# Side-chain preferences of a minibinder against S100-A4

The surface that this minibinder covers on S100-A4, a calcium-binding protein, is mostly helical, with aliphatic, aromatic and sulfur-bearing side chains bordered by polar and charged ones. The 84-residue binder lays helix 1 along it, with further contacts from helices 2 and 3. All structures and outcomes here come from computational prediction, and none is measured.

Target sequence: MARPLEEALDVIVSTFHKYSGKEGDKFKLNKTELKELLTRELPSFLGKRTDEAAFQKVMSNLDSNRDNEVDFQEYCVFLSCIAMMCNEFFEGCPDKEPRKK

Starting binder sequence: SNMETKIALLAAILLLFVKNLIDRLKKNPDNPKVRRQIRENIRKIRRNLRKMRRKAKRTGVYTEEVRSALEETEREVDELEAAV

Predicted starting complex, target first:
């Protein structure tokens, strides 16, 4: 049985390939595949509808090599940014106890 | 730089999230639970934007591009706050 963090890593990898395997380069996400991934897998944070202009800004900042596709490394950077945002939203929880460093 | 790109990306992701909150308010304009949740999110988003701006200034990456991205997100937050 996998530990929860190992299972989460497996989900991260399998989610990328679920959407990148549809068309074109099966190991990269194009704009349409990334938008579909966000809409279906992250609806709690980003909603079912995607503001096109705002999404293009995400693509522009994420697609460092300017090929209009997102490789696995860039996808991981994107997820890390979302995780950082989620962590900031948990700051100041009333019942959360201080953690030993 | 990597720091400039990360801050710009974070700003763009926050913009998507703000646009989602605006849409949620339009679909649930009289729901007090939704309005309360949006007000809580506005406070957290503004705190995040302040931290990002401070980090950009401290690390020397407060470029026109970063400033513009942060200001665009702040304008959308202002619009949402006025509606809620």
């Amino acid at each position: 049985m996998a530990r929860p963090l190992e299972e989460a890593l497996d989900v991260i990898v399998s989610t990328f390939h679920k959407y990148s395997g549809k068309e074109g380069d099966k190991f990269k996400l194009n704009k349409t595949e990334l938008k579909e991934l966000l809409t279906r897998e992250l609806p709690s944070f980003l909603g079912k509808r995607t503001d096109e202009a705002a999404f293009q800004k995400v693509m522009s900042n994420l697609d460092s090599n300017r090929d209009n596709e997102v490789d696995f490394q860039e996808y991981c950077v994107f997820l890390s940014c979302i995780a950082m945002m989620c962590n900031e939203f948990f700051e100041g929880c009333p019942d959360k106890e201080p953690r030993k460093k | 730089s990597n720091m400039e790109t990360k801050i710009a990306l974070l700003a763009a992701i926050l913009l998507l999230f703000v646009k989602n909150l605006i849409d949620r308010l339009k679909k649930n304009p009289d729901n007090p639970k939704v309005r309360r949740q949006i007000r809580e999110n506005i406070r957290k988003i503004r705190r995040n934007l302040r931290k990002m701006r401070r980090k950009a200034k401290r690390t020397g990456v407060y470029t026109e591009e970063v400033r513009s991205a942060l200001e665009e997100t702040e304008r959308e937050v202002d619009e949402l706050e006025a509606a809620v």

Each trial applies one or more swaps to the baseline, the best design so far, and is judged against it. Swaps always refer to binder residues.

## 1. T5->F/A12->D

The calculation disfavors T5->F/A12->D, so the starting design remains the baseline. On helix 1, F5 rests against target N61, which threonine only grazes. D12 gains a hydrogen bond to N61 and stays against target K57, but loses alanine's contact with target V58. A carboxylate beside that nonpolar residue may be costly, although neither swap is tested alone.

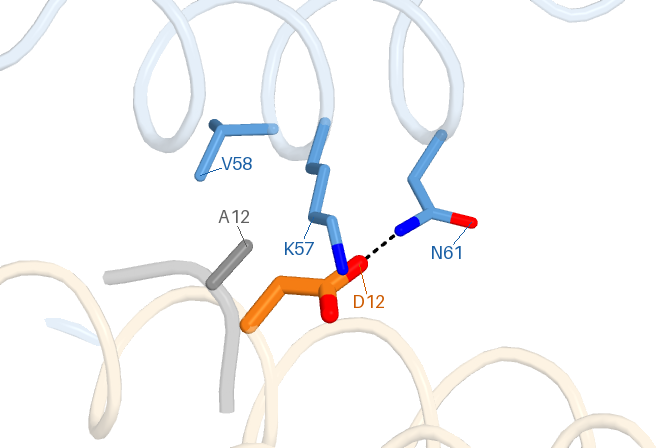
A12->D near target K57, V58 and N61, with the old side chain gray, the new one orange and target residues blue. Each close-up shows one of several predicted models, with close polar atoms joined by dashes; the text counts only contacts that most of the models share.

## 2. N20->I

N20->I is expected to reduce affinity sharply and is discarded. In the baseline, this helix 1 asparagine lies against target L46. With isoleucine, the binder cannot be placed reliably, so no new contacts can be read. The site may need a polar amide more than added hydrophobic surface.

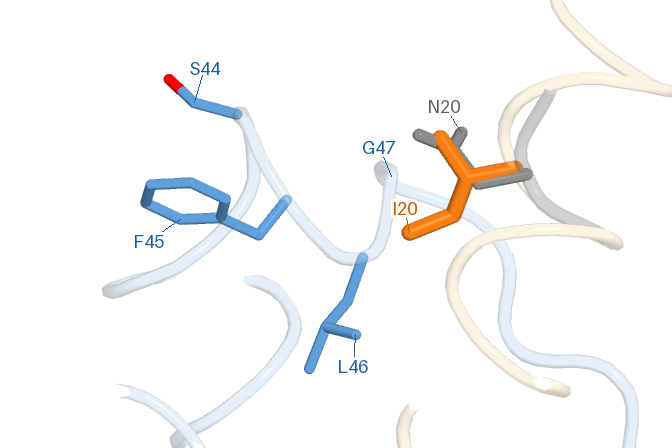
N20->I, laid onto the earlier design's pose, with target S44, F45, L46 and G47.

## 3. A8->K/L10->D

A8->K/L10->D is expected to enhance affinity and becomes the baseline. On helix 1, position 8 only brushes target N61 before and after. L10 packs against target C81, whereas D10 merely skims C81 and M85. Binder I13 shifts from target I82 to C81, and binder N48 loosens from target E88. These contacts do not readily explain the gain.

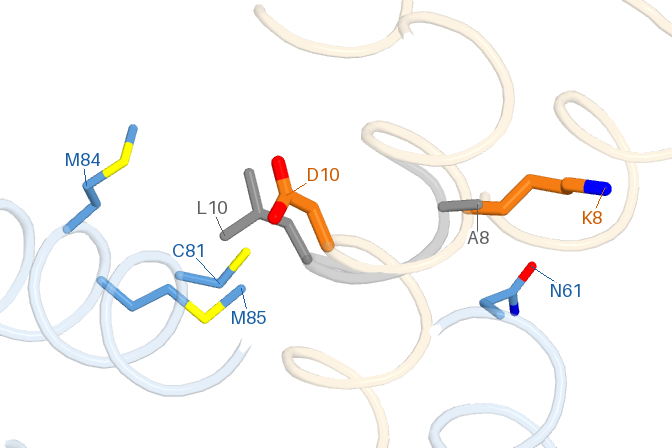
L10->D and A8->K beside target N61, C81, M84 and M85.

## 4. N48->Y

The calculation favors N48->Y, and the swap is carried forward. On helix 2, asparagine hardly reaches target E88, while tyrosine lies against both M85 and E88. Binder D10 also settles onto target M85. This lone swap earns the credit, probably because a longer side chain spans the gap to the target helix.

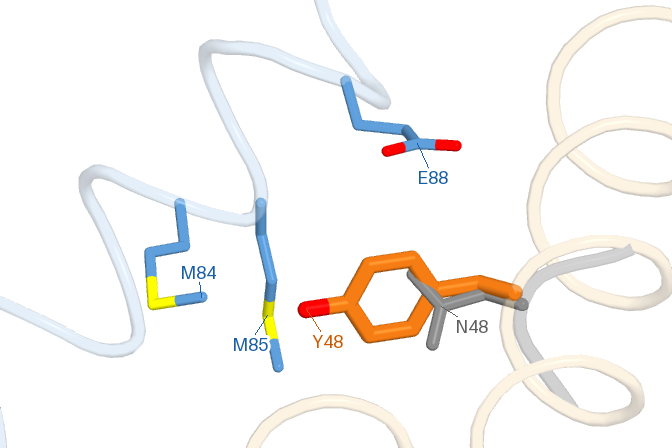
N48->Y with target M84, M85 and E88.

## 5. L16->M/K44->V

Predicted affinity is essentially unchanged by L16->M/K44->V, and the baseline stands. On helix 1, M16 keeps leucine's contacts with target L46 and A54 but loses F55 and V58. On helix 2, V44 gives up lysine's hydrogen bond to the target F89 backbone while touching E88, F89 and G92. Binder N41 also meets F89, so gains may offset losses.

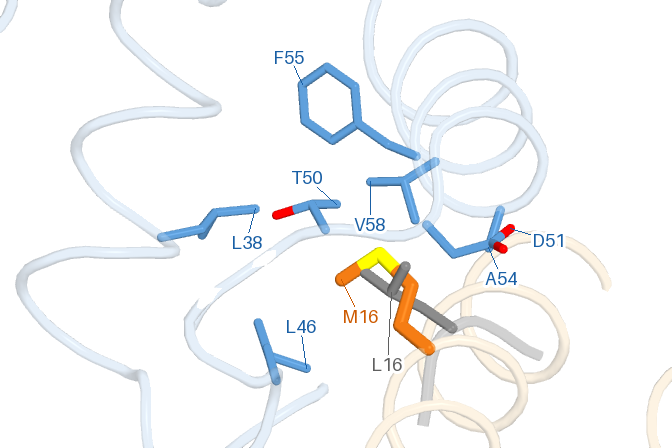
L16->M among target L38, L46, T50, D51, A54, F55 and V58.

## 6. D10->R/Y48->Q

D10->R/Y48->Q is neutral in the calculation and is not kept. Binder position 10 moves from target M85 to C81 and M84, and binder I13 regains target I82. Q48 preserves tyrosine's packing against target M85 and E88 and adds a hydrogen bond to the M85 backbone. Position 10 thus seems to accept either charge.

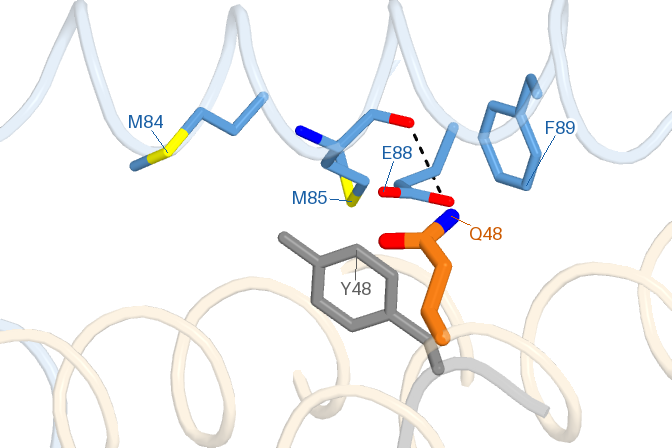
Y48->Q beside target M84, M85, E88 and F89.

## 7. T5->Q/Y48->F

With T5->Q/Y48->F, expected affinity holds level and the baseline is retained. Q5 lightly touches target S60 as well as N61, which threonine already grazes. F48 covers target M85 and E88 as tyrosine does, suggesting that the hydroxyl is dispensable.

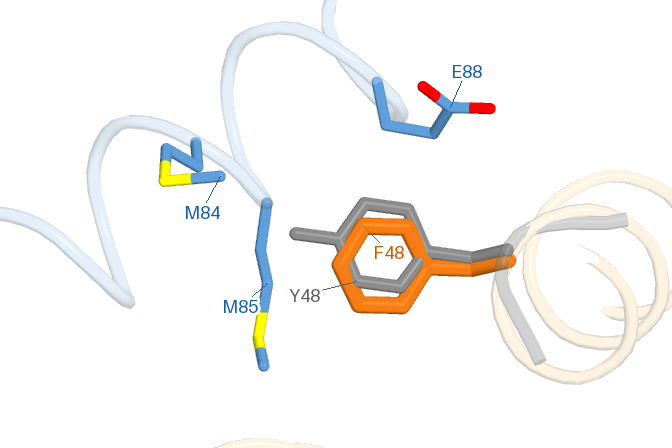
Y48->F with target M84, M85 and E88.

## 8. I13->L/F17->L

I13->L/F17->L is disfavored by the calculation and dropped. In the middle of helix 1, L13 retains target V58, F78 and M85 but loses C81. L17 reaches only target F89, where phenylalanine also meets F90. Both swaps preserve hydrophobicity, so shape or size probably matters in this patch, though the cost cannot be assigned to either one.

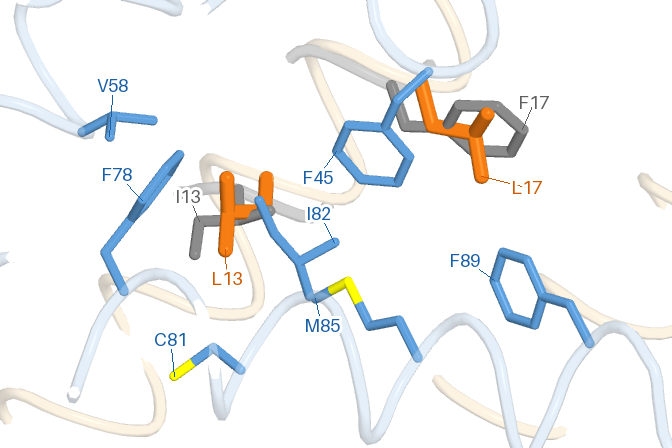
I13->L and F17->L among target F45, V58, F78, C81, I82, M85 and F89.

## 9. E72->D

E72->D makes no appreciable difference to predicted affinity and is not adopted. Either acid on helix 3 forms a salt bridge with target K57, so this pairing appears to tolerate a shorter side chain.

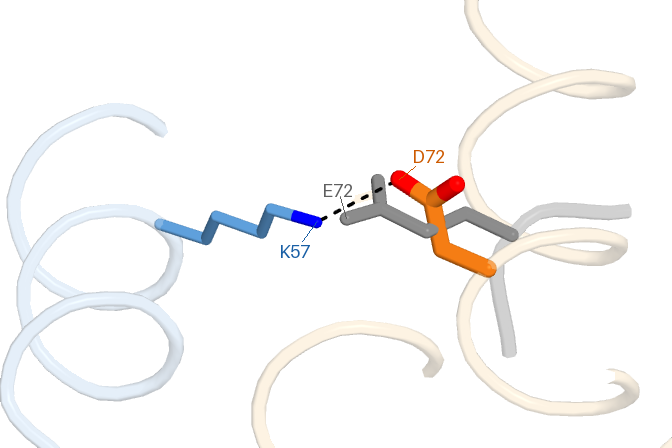
E72->D opposite target K57.

## 10. L9->M/L16->K

The calculation strongly disfavors L9->M/L16->K, leaving the baseline in place. Binder L9 normally nestles among target V58, N61, L62 and C81, and binder L16 among target L46, A54, F55 and V58. The variant has no dependable modelled placement. Burying a lysine charge in the nonpolar site at 16 is a likely cause, but M9 may contribute.

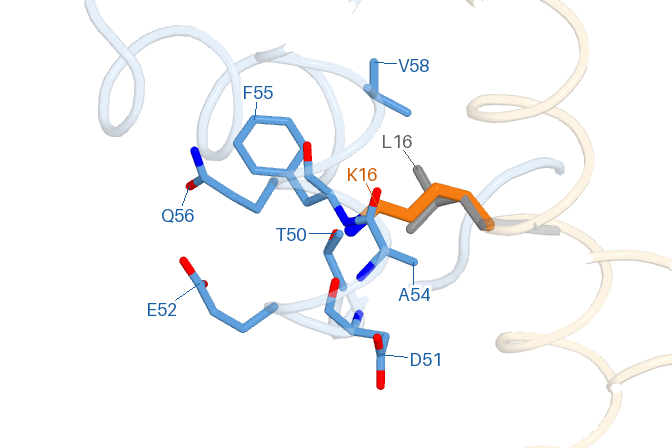
L16->K, laid onto the earlier design's pose, near target residues including D51, A54, F55 and V58.

## 11. Q37->R/I45->T

Q37->R/I45->T is expected to reduce affinity and is set aside. On helix 2, position 37 makes no lasting target contact in either form, while T45 keeps little of isoleucine's contact with target F89. Helix 1 contacts also shift: F17 gains target M85 and C86 and N20 gains target F45, but D10 loses target M85 and L15 loses target A54. A polar hydroxyl at 45 plausibly suits the F89 ring poorly.

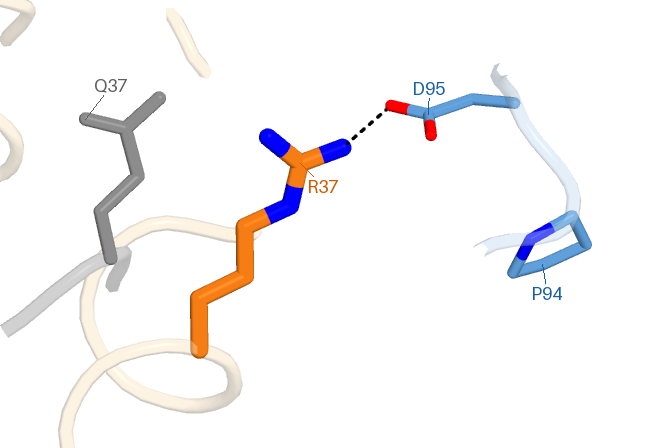
Q37->R with target P94 and D95.

## 12. N41->D/Y48->M

The calculation is indifferent to N41->D/Y48->M, so neither swap is kept. Position 41 on helix 2 only grazes target F89 with either residue. M48 maintains contact with target M85 and E88 and adds F89, consistent with reach mattering more here than an aromatic ring.

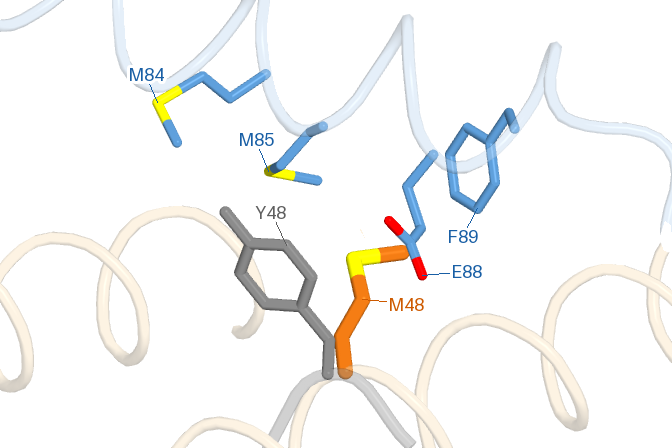
Y48->M beside target M84, M85, E88 and F89.

## 13. N20->V/K44->W

Lower affinity is expected from N20->V/K44->W, and the baseline stays. V20 touches target G47 in addition to L46. W44 lies against target M85 and F89 without lysine's backbone hydrogen bond. Meanwhile, binder F17 and I45 both lose target F89, and binder I13 loses target C81. The bulky indole may displace its neighbours, although removing the N20 amide, costly in trial 2, could also be responsible.

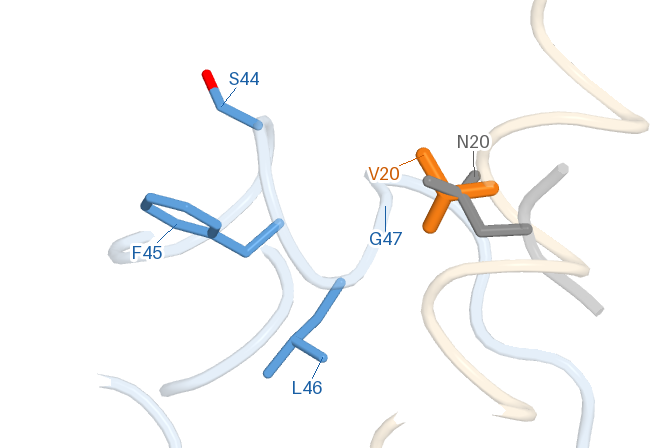
N20->V with target S44, F45, L46 and G47.

## 14. F17->W/K44->R

F17->W/K44->R leaves computed affinity about where it is and is not carried forward. W17 keeps target F89 and exchanges F90 for F45, so another aromatic side chain seems to fit among these rings. R44 still touches target F89 but lacks the backbone hydrogen bond, which again appears nonessential.

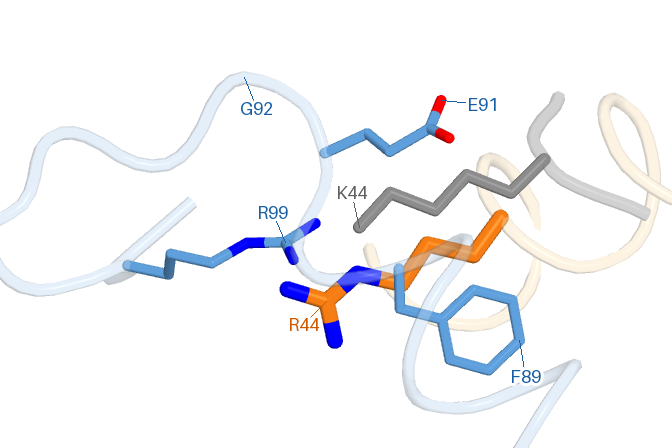
K44->R near target F89, E91, G92 and R99.

## 15. T5->Q/L70->I

T5->Q/L70->I is favored by the calculation and becomes the baseline. Where threonine scarcely meets target N61, Q5 now packs against it and hydrogen-bonds to its side chain and backbone. Position 70 on helix 3 has no persistent target contact before or after. The new bonds offer an explanation, but Q5 does not form them in trial 7, so I70 may help indirectly.

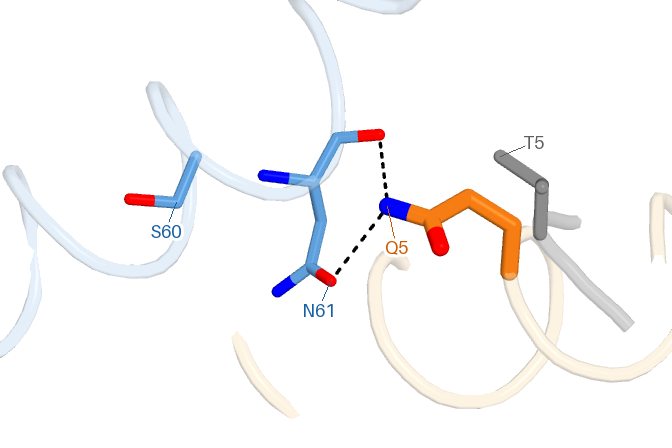
T5->Q beside target S60 and N61.

## 16. K33->R

No real change in affinity is predicted for K33->R, and lysine stays. Neither side chain at this helix 2 position engages the target steadily, and the positive charge is conserved.

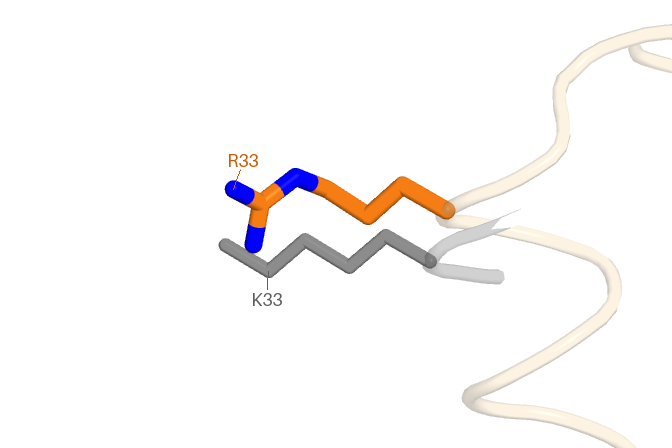
K33->R, with no target residue close enough to be drawn.

## 17. I13->V/E72->Q

The calculation disfavors I13->V/E72->Q, and the pair is dropped. The smaller V13 keeps target F78 and M85 but loses C81. Q72 replaces the salt bridge to target K57 with a hydrogen bond. Binder Q5 also loses its bond to the target N61 side chain, and binder D10 leaves target M85. Looser packing, the lost charge pair or both may account for the result.

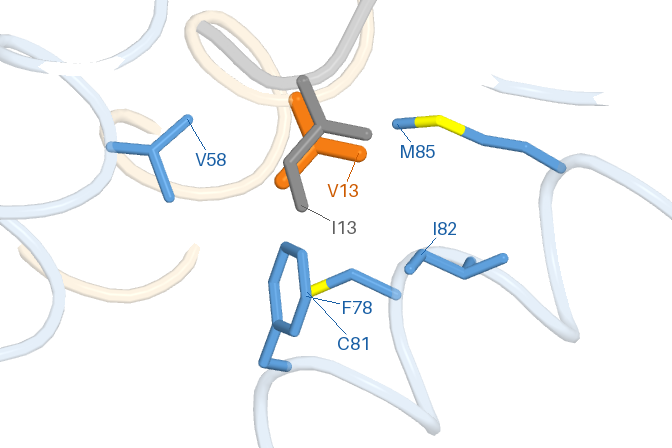
I13->V among target V58, F78, C81, I82 and M85.

## 18. K19->D

A large reduction in affinity is expected from K19->D, which is rejected. On helix 1, K19 forms a salt bridge with target D51. Aspartate remains against D51, placing like charges together, and binder Q5 loses its bond to the target N61 side chain. Turning attraction into repulsion is the most likely explanation.

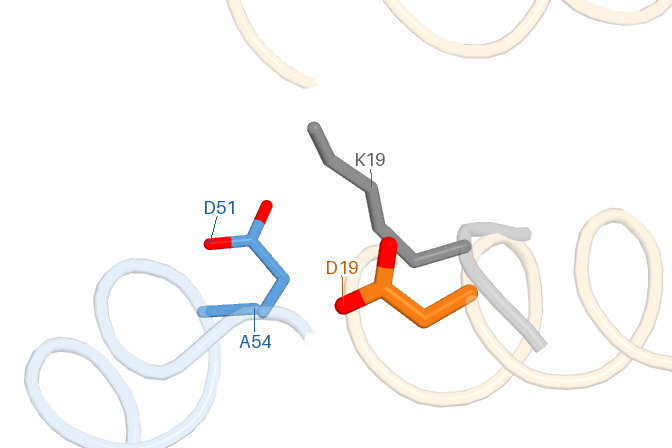
K19->D with target D51 and A54.

## 19. K44->S/I45->V

K44->S/I45->V is expected to enhance affinity, and both swaps are kept. The two smaller helix 2 residues still lie against target F89, although lysine's backbone hydrogen bond disappears. Less bulk may let the ring sit more comfortably, and valine, unlike threonine in trial 11, stays nonpolar. The contacts alone do not explain the gain.

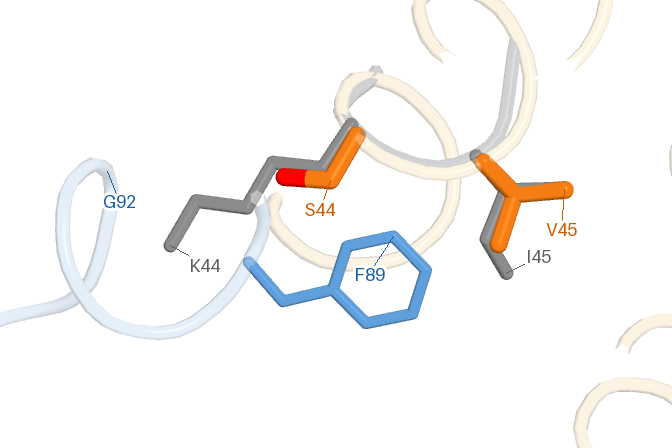
K44->S and I45->V beside target F89 and G92.

## The resulting design and its interface

The best design is that of trial 19, which carries T5->Q/A8->K/L10->D/K44->S/I45->V/N48->Y/L70->I. The calculation strongly favors it over the start, and its interface is predicted with confidence.

Final binder sequence: SNMEQKIKLDAAILLLFVKNLIDRLKKNPDNPKVRRQIRENIRSVRRYLRKMRRKAKRTGVYTEEVRSAIEETEREVDELEAAV

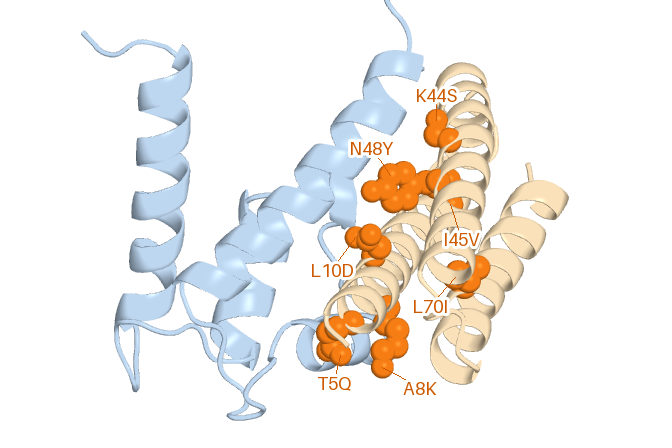
The whole final complex, with the target pale blue, the binder pale orange and side chains that differ from the start as orange spheres.

Against S100-A4, the predictions favor a hydrophobic stripe on binder helix 1. Binder L9, A12 and L16 gather around target V58, binder I13 meets target F78, C81 and M85, and an aromatic residue at 17 faces target F45 and F89. On helix 2, they favor a nonpolar residue at 45 against target F89, best as valine alongside S44, and a side chain at 48 long enough to reach target M85 and E88.

Polar contacts frame this core. In the final model, binder N20 hydrogen-bonds to the backbone of target S44, F45 and G47, which may explain why nonpolar replacements fare poorly, and binder Q5 bonds to the target N61 backbone. Charges are complementary: binder K19 pairs with target D51, an acid at 72 with target K57, and binder R47 and K51 with target E88.

The predictions argue most clearly against an acid at binder position 19 or isoleucine at 20. With less certainty, since the evidence comes from paired swaps, they also discourage charge at 12 or 16, reshaping I13, leucine at 17, tryptophan at 44 and a polar residue at 45.